# Side-chain edits to a minibinder for threonine-phosphate decarboxylase

The target is threonine-phosphate decarboxylase from Alicyclobacillaceae.

Target sequence: MQEVMPHGGNIGRYQKEWGWRREDLIDFSANLNPLGPPESVLQAIKQSLSRIQDYPDPYGWEVLYALSDKWRLPTNRFLLGNGAAELIFLVMRLLRPKRIVTVSPAFREYEQAAKLEGAEIIRVPLLAESDFSVQSETLREALSDADLLVLANPNNPTGRCVEQTVLRQLLEHAARNSIWLMVDEAFLDFLPDDHARSVIADVDLYEKLIVIRSMTKFYAIPGIRIGYLAANEAIIAKLRELQIPWSVNTPAQAAAVAALADQTFADSTFQWLLTERPFLTEGMKRLGFHVVPSETNFLLLSKPGLQITELWPQLAAKGIFVRDCRSFAGLNETYFRIAIRSRQENNRLLQALSDVLG

Starting binder: EERVDLTEREKEILEEIAAKLDEINRLIRQAVGSLFRHVGRGGEVHNEVFPALYNADRAVYKPHLAIRKLLFRSR

Here is the predicted structure of the unmutated complex.
Amino acid sequence: MQEVMPHGGNIGRYQKEWGWRREDLIDFSANLNPLGPPESVLQAIKQSLSRIQDYPDPYGWEVLYALSDKWRLPTNRFLLGNGAAELIFLVMRLLRPKRIVTVSPAFREYEQAAKLEGAEIIRVPLLAESDFSVQSETLREALSDADLLVLANPNNPTGRCVEQTVLRQLLEHAARNSIWLMVDEAFLDFLPDDHARSVIADVDLYEKLIVIRSMTKFYAIPGIRIGYLAANEAIIAKLRELQIPWSVNTPAQAAAVAALADQTFADSTFQWLLTERPFLTEGMKRLGFHVVPSETNFLLLSKPGLQITELWPQLAAKGIFVRDCRSFAGLNETYFRIAIRSRQENNRLLQALSDVLG
Amino acid sequence: EERVDLTEREKEILEEIAAKLDEINRLIRQAVGSLFRHVGRGGEVHNEVFPALYNADRAVYKPHLAIRKLLFRSR
């Protein structure tokens, strides 16, 4: 029986413990875009190697100007990070909250980062019968004793976005009560209306709003380590004082600039997801799974009577790796998460599930 | 937070000004992006034009933000 891993995408462990060559396994456990990395990004990384003997730009000015253009905010509303993970930990170090509110299930790094700074965690359970929708009323009650609300939008592992009316209500409530709000938008790039759905434009309207973005998932470059944060000028200045010098390397900066400029890759991704999310959703429903409605590039699945401890090794024996969700607070052995991948890979998964369950 | 009463005509004029300021910011940022290859190379672009565009962008954003905050408080 396999130990529950805290994260998906542990390729080295899959290869070592199950004997698969990288080219012979399919990893549905990491929520990466199967179309990437874009060729433009790979070329930018290669070209940046001619500058590796110099320290990187400590501010990442070229990336900051690209973000400024994209989001229509001055450059000093952004901070780059050695992945979004660095930024999450920096925010917790800056704020040192005594008590935070999170939802469950959710990404566990928020709690880990907060606990390192001594925070008490208040988890608000999202209910399976509502397909894990965020409700304004229950969060507002929990916030009466809290310094910080952390939301992921879309949420990992559910794939659900917070409804815009609810998100607006939470922004207003936090502002009125001087509560910090950190919104992790790591999977929002997968929505074609990303710009309209993001709260990055609001960082100068809400004094205590911090927005996290990743470049890892949409561009399939998790090994390069690049993310960014948006907030007002005062917050950015304080976070920059806490950040380790040169935390963002030159290839990562070059990758980010190329990624932000590649509209063709973005359009291809939207077309792929428009087709593949319904295809995989319907395939899973035909196999008897409940599929949580997703607005992003992964699906949370459940089936009464499912034992992930039995299913997972059978899929692994076929070279197929899914995300065991027992590590998420509020989920149990009847749940697992899959990335949406290529048609061929999705068909391989559907067939493997049919054979194992059947 | 504190509500500000604006007439519908005042809102319309302020929204138009904000839209034009936003357009100017967008053009400045696009120009900065296209000229970035000159940064660090000395000369007029590095020493004079790029800093001027940077300062202009901030100067244009300041009234844009002030108007956005006013309109936000008027809803």

All structures and binding outcomes here are computed predictions, not measurements.

## 1. Asp57→Leu

The starting binder is the first running best. Its Asp57, in helix 2, only grazes target Pro74.

The Asp57→Leu edit is predicted to leave this binder far less able to bind the target, and it is dropped. The variant has no reliable bound pose, so contacts cannot explain why such a lightly engaged position matters.

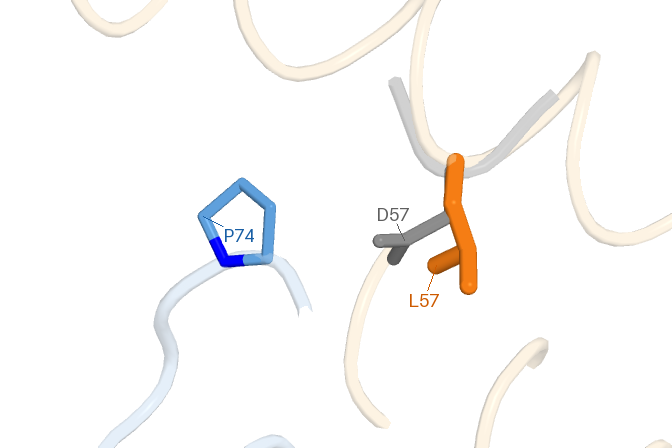
Asp57→Leu laid onto the earlier pose, with the old side chain gray, the new one orange and target Pro74 blue. Dashes in these pictures mark polar contacts in a single prediction; the discussion ignores those that don't recur across predictions.

## 2. Phe50→His

Here Phe50→His is examined, at a helix 2 position that rests against target Tyr65.

Predicted binding is diminished by it, so Phe50 stays. The variant cannot be placed on the target with confidence. Histidine is smaller and more polar than phenylalanine, which probably makes it a poorer partner for the tyrosine ring.

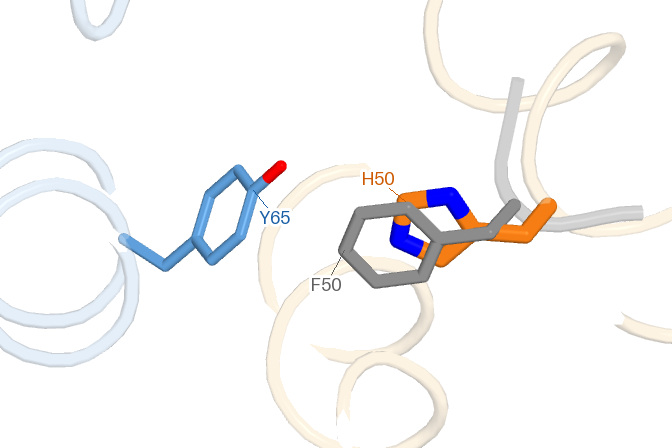
Phe50→His beside target Tyr65.

## 3. Gly33→Leu

Binder Gly33, in helix 1, has no side chain and makes no consistent contact with the target.

Here Gly33→Leu raises predicted binding and joins the running best. The leucine nestles against target Tyr65, Ala66 and Asp69, while binder Phe36 gives up its contact with Tyr65. Filling empty space with a nonpolar group likely outweighs that loss, and leucine also favors a helix more than glycine does.

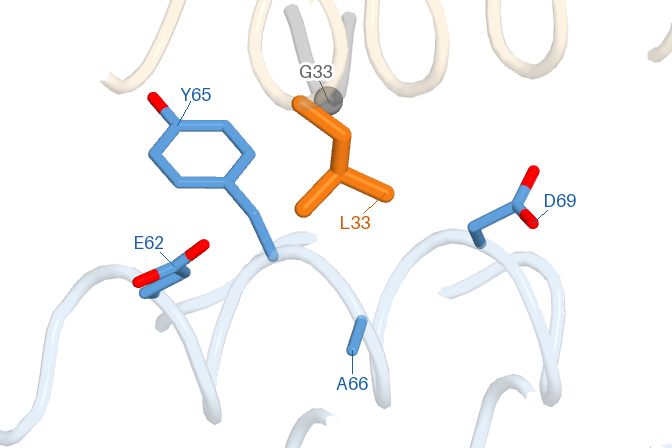
Gly33→Leu with target Glu62, Tyr65, Ala66 and Asp69.

## 4. Arg58→Met

Binder Arg58, in helix 2, has no regular partner on the target at this step.

The Arg58→Met variant comes out near parity in predicted affinity and is not adopted. Methionine reaches target Pro74, but that added packing seems too little to make a difference in this binder.

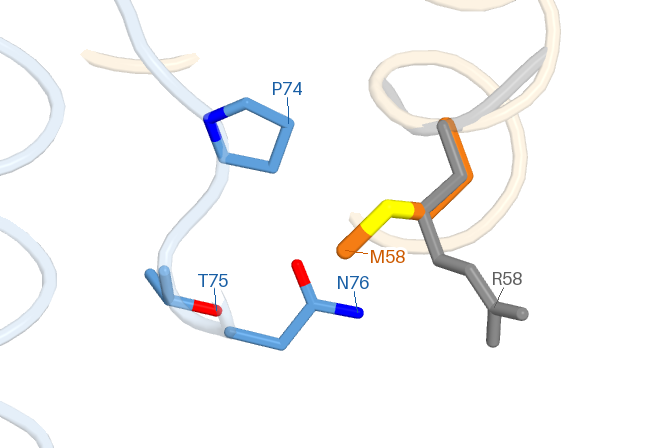
Arg58→Met with target Pro74, Thr75 and Asn76.

## 5. Gly40→His

This edit adds a polar ring at binder Gly40, which lies further along helix 1 and has no lasting target contact.

In the Gly40→His variant, the modelled bond with the target is stronger than in the running best, and the edit is carried forward. His40 lies against target Glu62 and hydrogen-bonds to it. The likely benefit is a longer contact surface, with a hydrogen-bond donor facing a carboxylate.

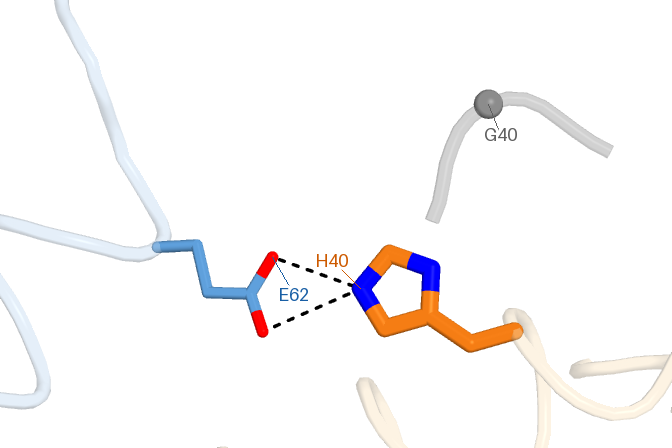
Gly40→His beside target Glu62, with the old binder laid onto the new pose.

## 6. Asp22→Pro

Binder Asp22, in helix 1, forms a salt bridge with target Arg72.

After Asp22→Pro, binding is expected to be greatly reduced, so Asp22 remains. Proline only brushes Arg72, and distant binder Phe72 loses contact with target Tyr206. Besides removing the charge pair, proline lacks the backbone NH that a helix needs and may distort the binder.

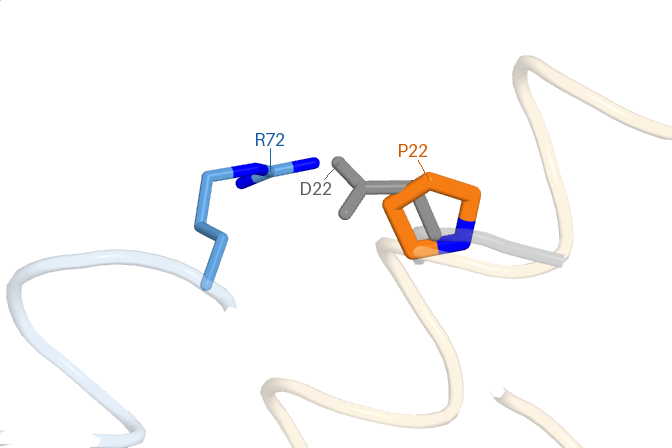
Asp22→Pro beside target Arg72.

## 7. Arg58→Met

Arg58→Met returns, now in a binder carrying His40. In this running best, Arg58 forms a salt bridge with target Glu233.

The edit is predicted to leave this binder better able to bind the target, and it is kept. Met58 trades the salt bridge for packing against target Pro74 and Asn76. A closer fit to that loop may explain the difference from step 4, where Asn76 is not engaged. An edit's value can depend on the design that receives it.

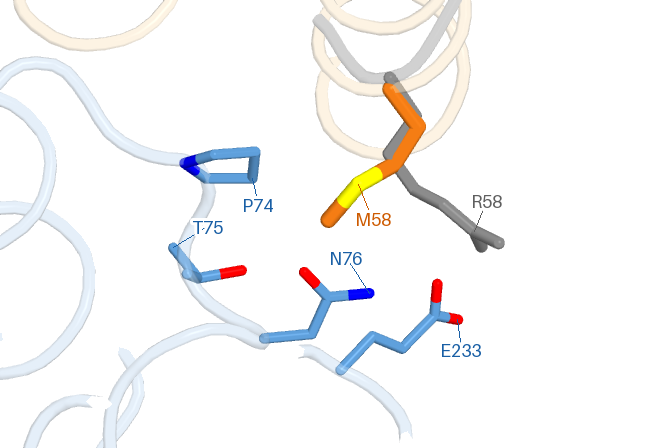
Arg58→Met with target Pro74, Thr75, Asn76 and Glu233.

## 8. Glu1→Met

Here Glu1→Met is examined, at the binder's amino terminus, which makes no sustained contact with the target.

Computed binding is essentially unaffected, and Glu1 is retained. Methionine finds no partner either, so the position probably contributes little to the interface.

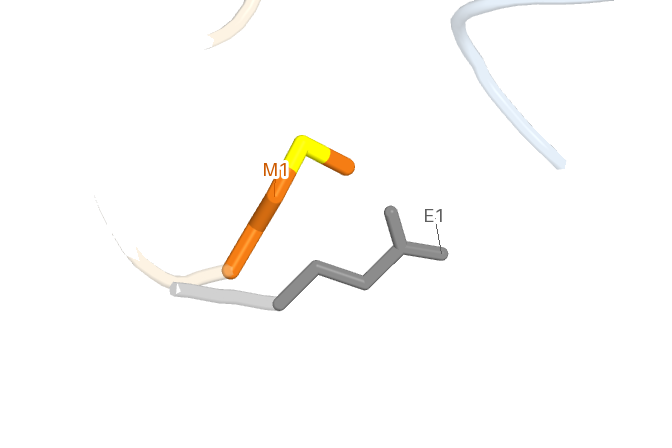
Glu1→Met, with no target residue near enough to draw.

## 9. Leu65→Asp

Binder Leu65, in helix 2, leans on target Asp204.

Here Leu65→Asp lowers predicted binding and is set aside. The new carboxylate sits near that of Asp204, and repulsion is the likely cost. Binder Lys69 now touches Asp204, but packing is lost elsewhere, including that of binder Arg29 against target Leu73 and binder Phe72 against target Tyr206.

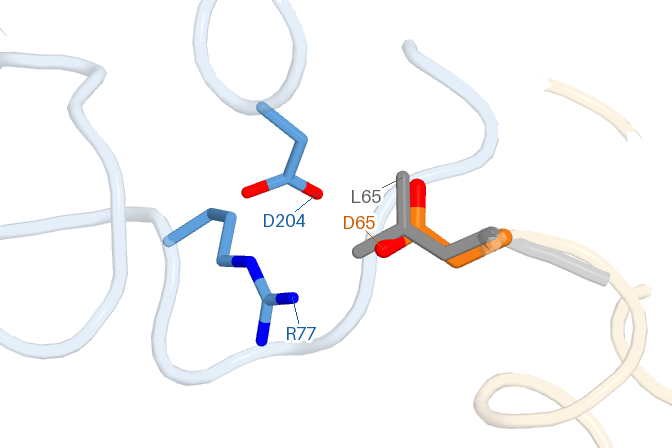
Leu65→Asp with target Arg77 and Asp204.

## 10. Val32→Leu

This edit lengthens binder Val32, a helix 1 residue that touches target Tyr65.

The Val32→Leu variant shows a large loss of predicted affinity and is discarded. Leucine still meets Tyr65, but its neighbors rearrange: binder Arg29 shifts from target Tyr65 to Arg72, binder Leu33 leaves target Asp69, and binder Phe36 regains Tyr65. The extra bulk may disturb a snug fit.

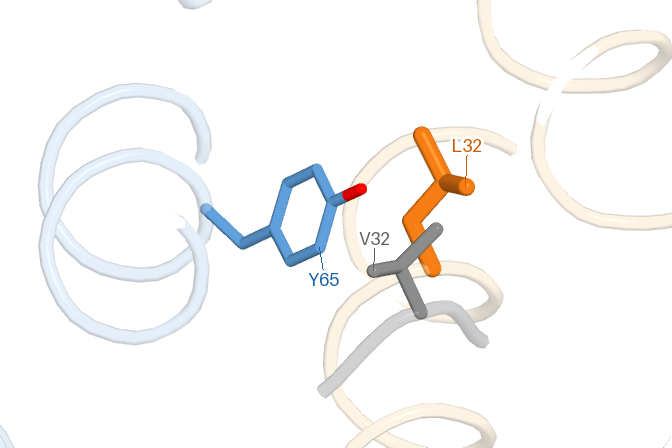
Val32→Leu beside target Tyr65.

## 11. Val32→Tyr

The same valine, resting on target Tyr65, now gives way to an aromatic ring.

In the Val32→Tyr variant, the predicted bond with the target is far weaker than in the running best, so valine stays. Tyr32 keeps the Tyr65 contact and binder Arg29 gains one with target Arg72, which does not explain the drop. Together with step 10, the result suggests limited room here.

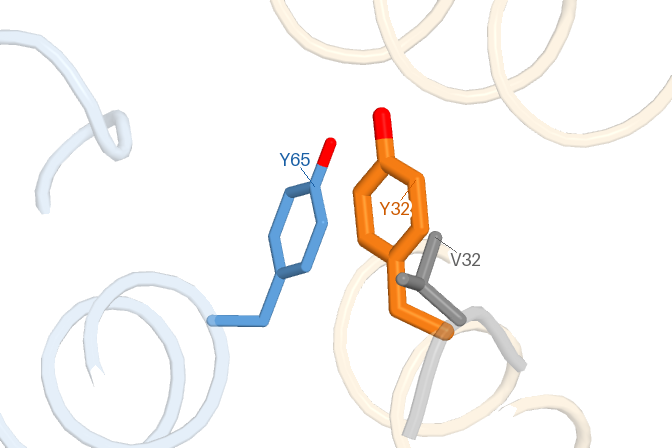
Val32→Tyr beside target Tyr65.

## 12. Phe36→Lys

Binder Phe36, in helix 1, lies across target Trp61 and Glu62.

Binding after Phe36→Lys is computed to be sharply reduced, and the edit is dropped. No dependable pose emerges. Although lysine could in principle pair with Glu62, a flexible, charged chain probably cannot replace a broad ring next to the tryptophan.

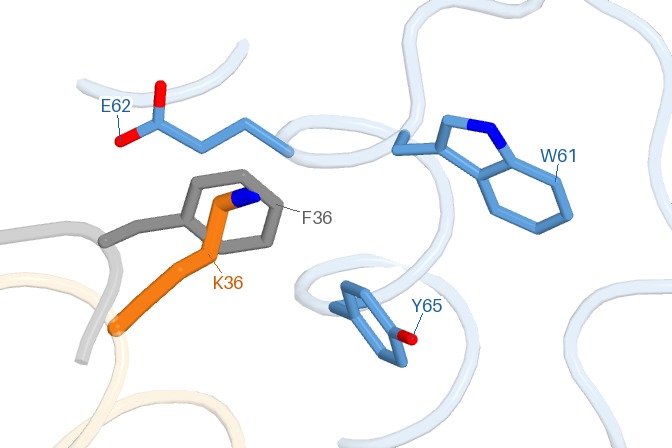
Phe36→Lys with target Trp61, Glu62 and Tyr65.

## 13. Tyr61→Arg

Binder Tyr61, in helix 2, presses against target Leu73 and Pro74 and hydrogen-bonds to target Asp204.

Tyr61→Arg is predicted to leave the binder far less able to bind, so tyrosine is retained. The variant's placement is too uncertain to read contacts from. Arginine might suit the aspartate, but it presumably lacks the aromatic face that fits the nonpolar loop residues.

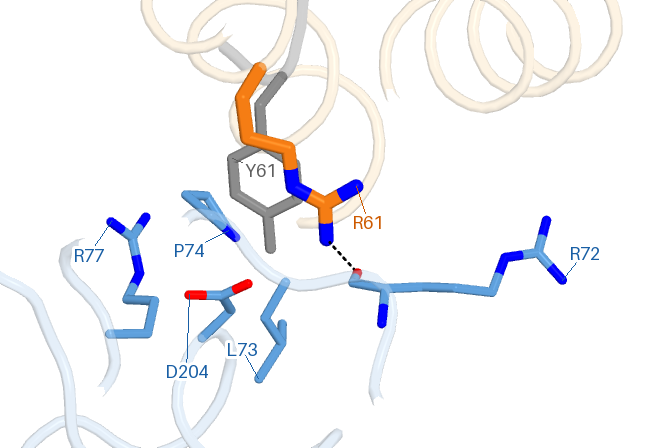
Tyr61→Arg with target Arg72, Leu73, Pro74, Arg77 and Asp204.

## 14. Arg26→His

Here Arg26→His is examined, where helix 1 holds a positive charge close to target Arg72.

Predicted binding is largely unaffected, and the running best stands. His26 contacts Arg72 and hydrogen-bonds to target Asp69. Both look favorable, as does removing a like charge, so the contacts leave the lack of gain unexplained.

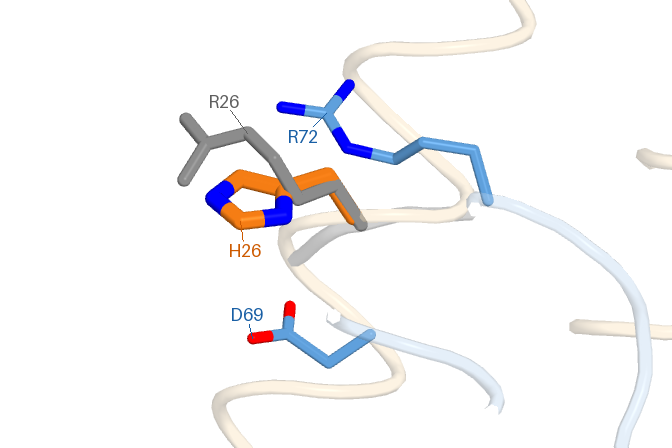
Arg26→His with target Asp69 and Arg72.

## 15. His40→Arg

Binder His40, carried since step 5, touches target Glu62 and shares a hydrogen bond with it.

Here His40→Arg keeps modelled binding about steady, so histidine stays. Arginine forms a salt bridge with the same glutamate, suggesting that either kind of polar pairing serves.

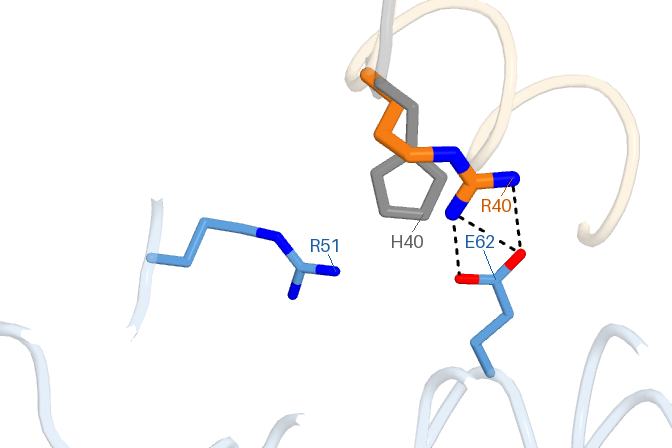
His40→Arg with target Arg51 and Glu62.

## 16. Phe36→Leu

This step puts a smaller nonpolar side chain where binder Phe36 meets target Trp61 and Glu62.

The Phe36→Leu variant shows a loss of predicted affinity and is not kept. Leucine holds Glu62 but misses Trp61, and binder Leu33 loses target Asp69. Its milder penalty than lysine's suggests that nonpolar character helps, while the ring supplies the reach to Trp61.

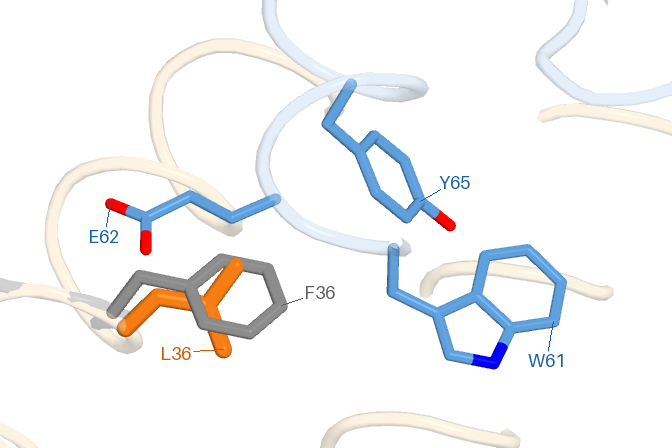
Phe36→Leu with target Trp61, Glu62 and Tyr65.

## 17. Arg68→Pro

Binder Arg68, in helix 2, hydrogen-bonds to the backbone of target Ala201.

In the Arg68→Pro variant, the computed bond with the target is much weaker than in the running best, and Arg68 remains. Proline makes no stable target contact. Other contacts shift too: binder Arg29 leaves target Ser68 and Leu73, pairs with Asp69 and nears the like-charged Arg72. Both the lost hydrogen bond and a distorted helix may contribute.

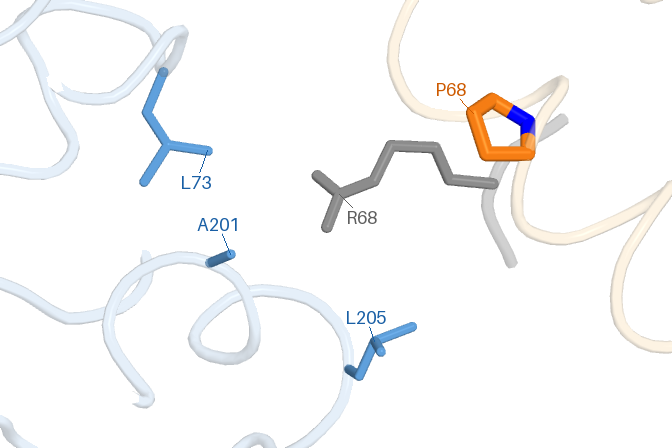
Arg68→Pro with target Leu73, Ala201 and Leu205.

## What this target wants from a binder

The best design of the series carries Gly33→Leu + Gly40→His + Arg58→Met. It has a confidently modelled interface and is predicted to bind far better than the start.

Final binder: EERVDLTEREKEILEEIAAKLDEINRLIRQAVLSLFRHVHRGGEVHNEVFPALYNADMAVYKPHLAIRKLLFRSR

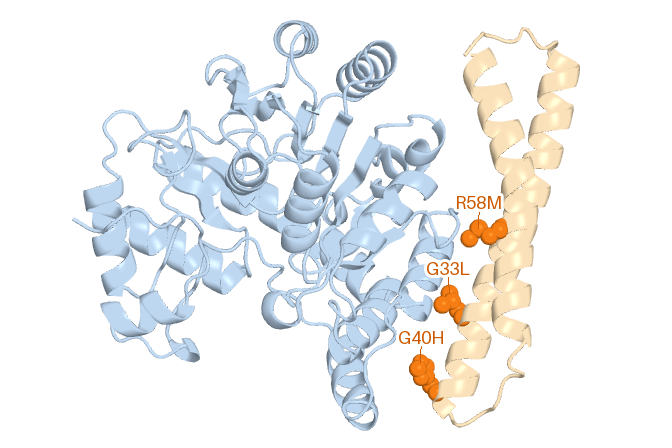
The final complex, with the target pale blue, the binder pale orange, and binder Leu33, His40 and Met58 as orange spheres.

Along binder helix 1, the predictions favor closely fitted nonpolar side chains against the target helix running from Trp61 to Asp69: compact valine at 32, leucine at 33 and an aromatic ring at 36. Polar pairings flank them, with histidine or arginine at 40 for target Glu62 and Asp22 for target Arg72.

Along helix 2, they favor Met58 and Tyr61 against the target loop around Pro74, uncharged Leu65 beside target Asp204, and Arg68 reaching the backbone of target Ala201. Phe50 and Asp57 also appear worth keeping, although neither is a main contact in the final model. Binder Arg29, Tyr54 and Phe72 touch the target as well, but no edit tests them.

The predictions disfavor proline within either helix, extra bulk at binder position 32, a negative charge at 65, and loss of the aromatic rings at 36 and 61.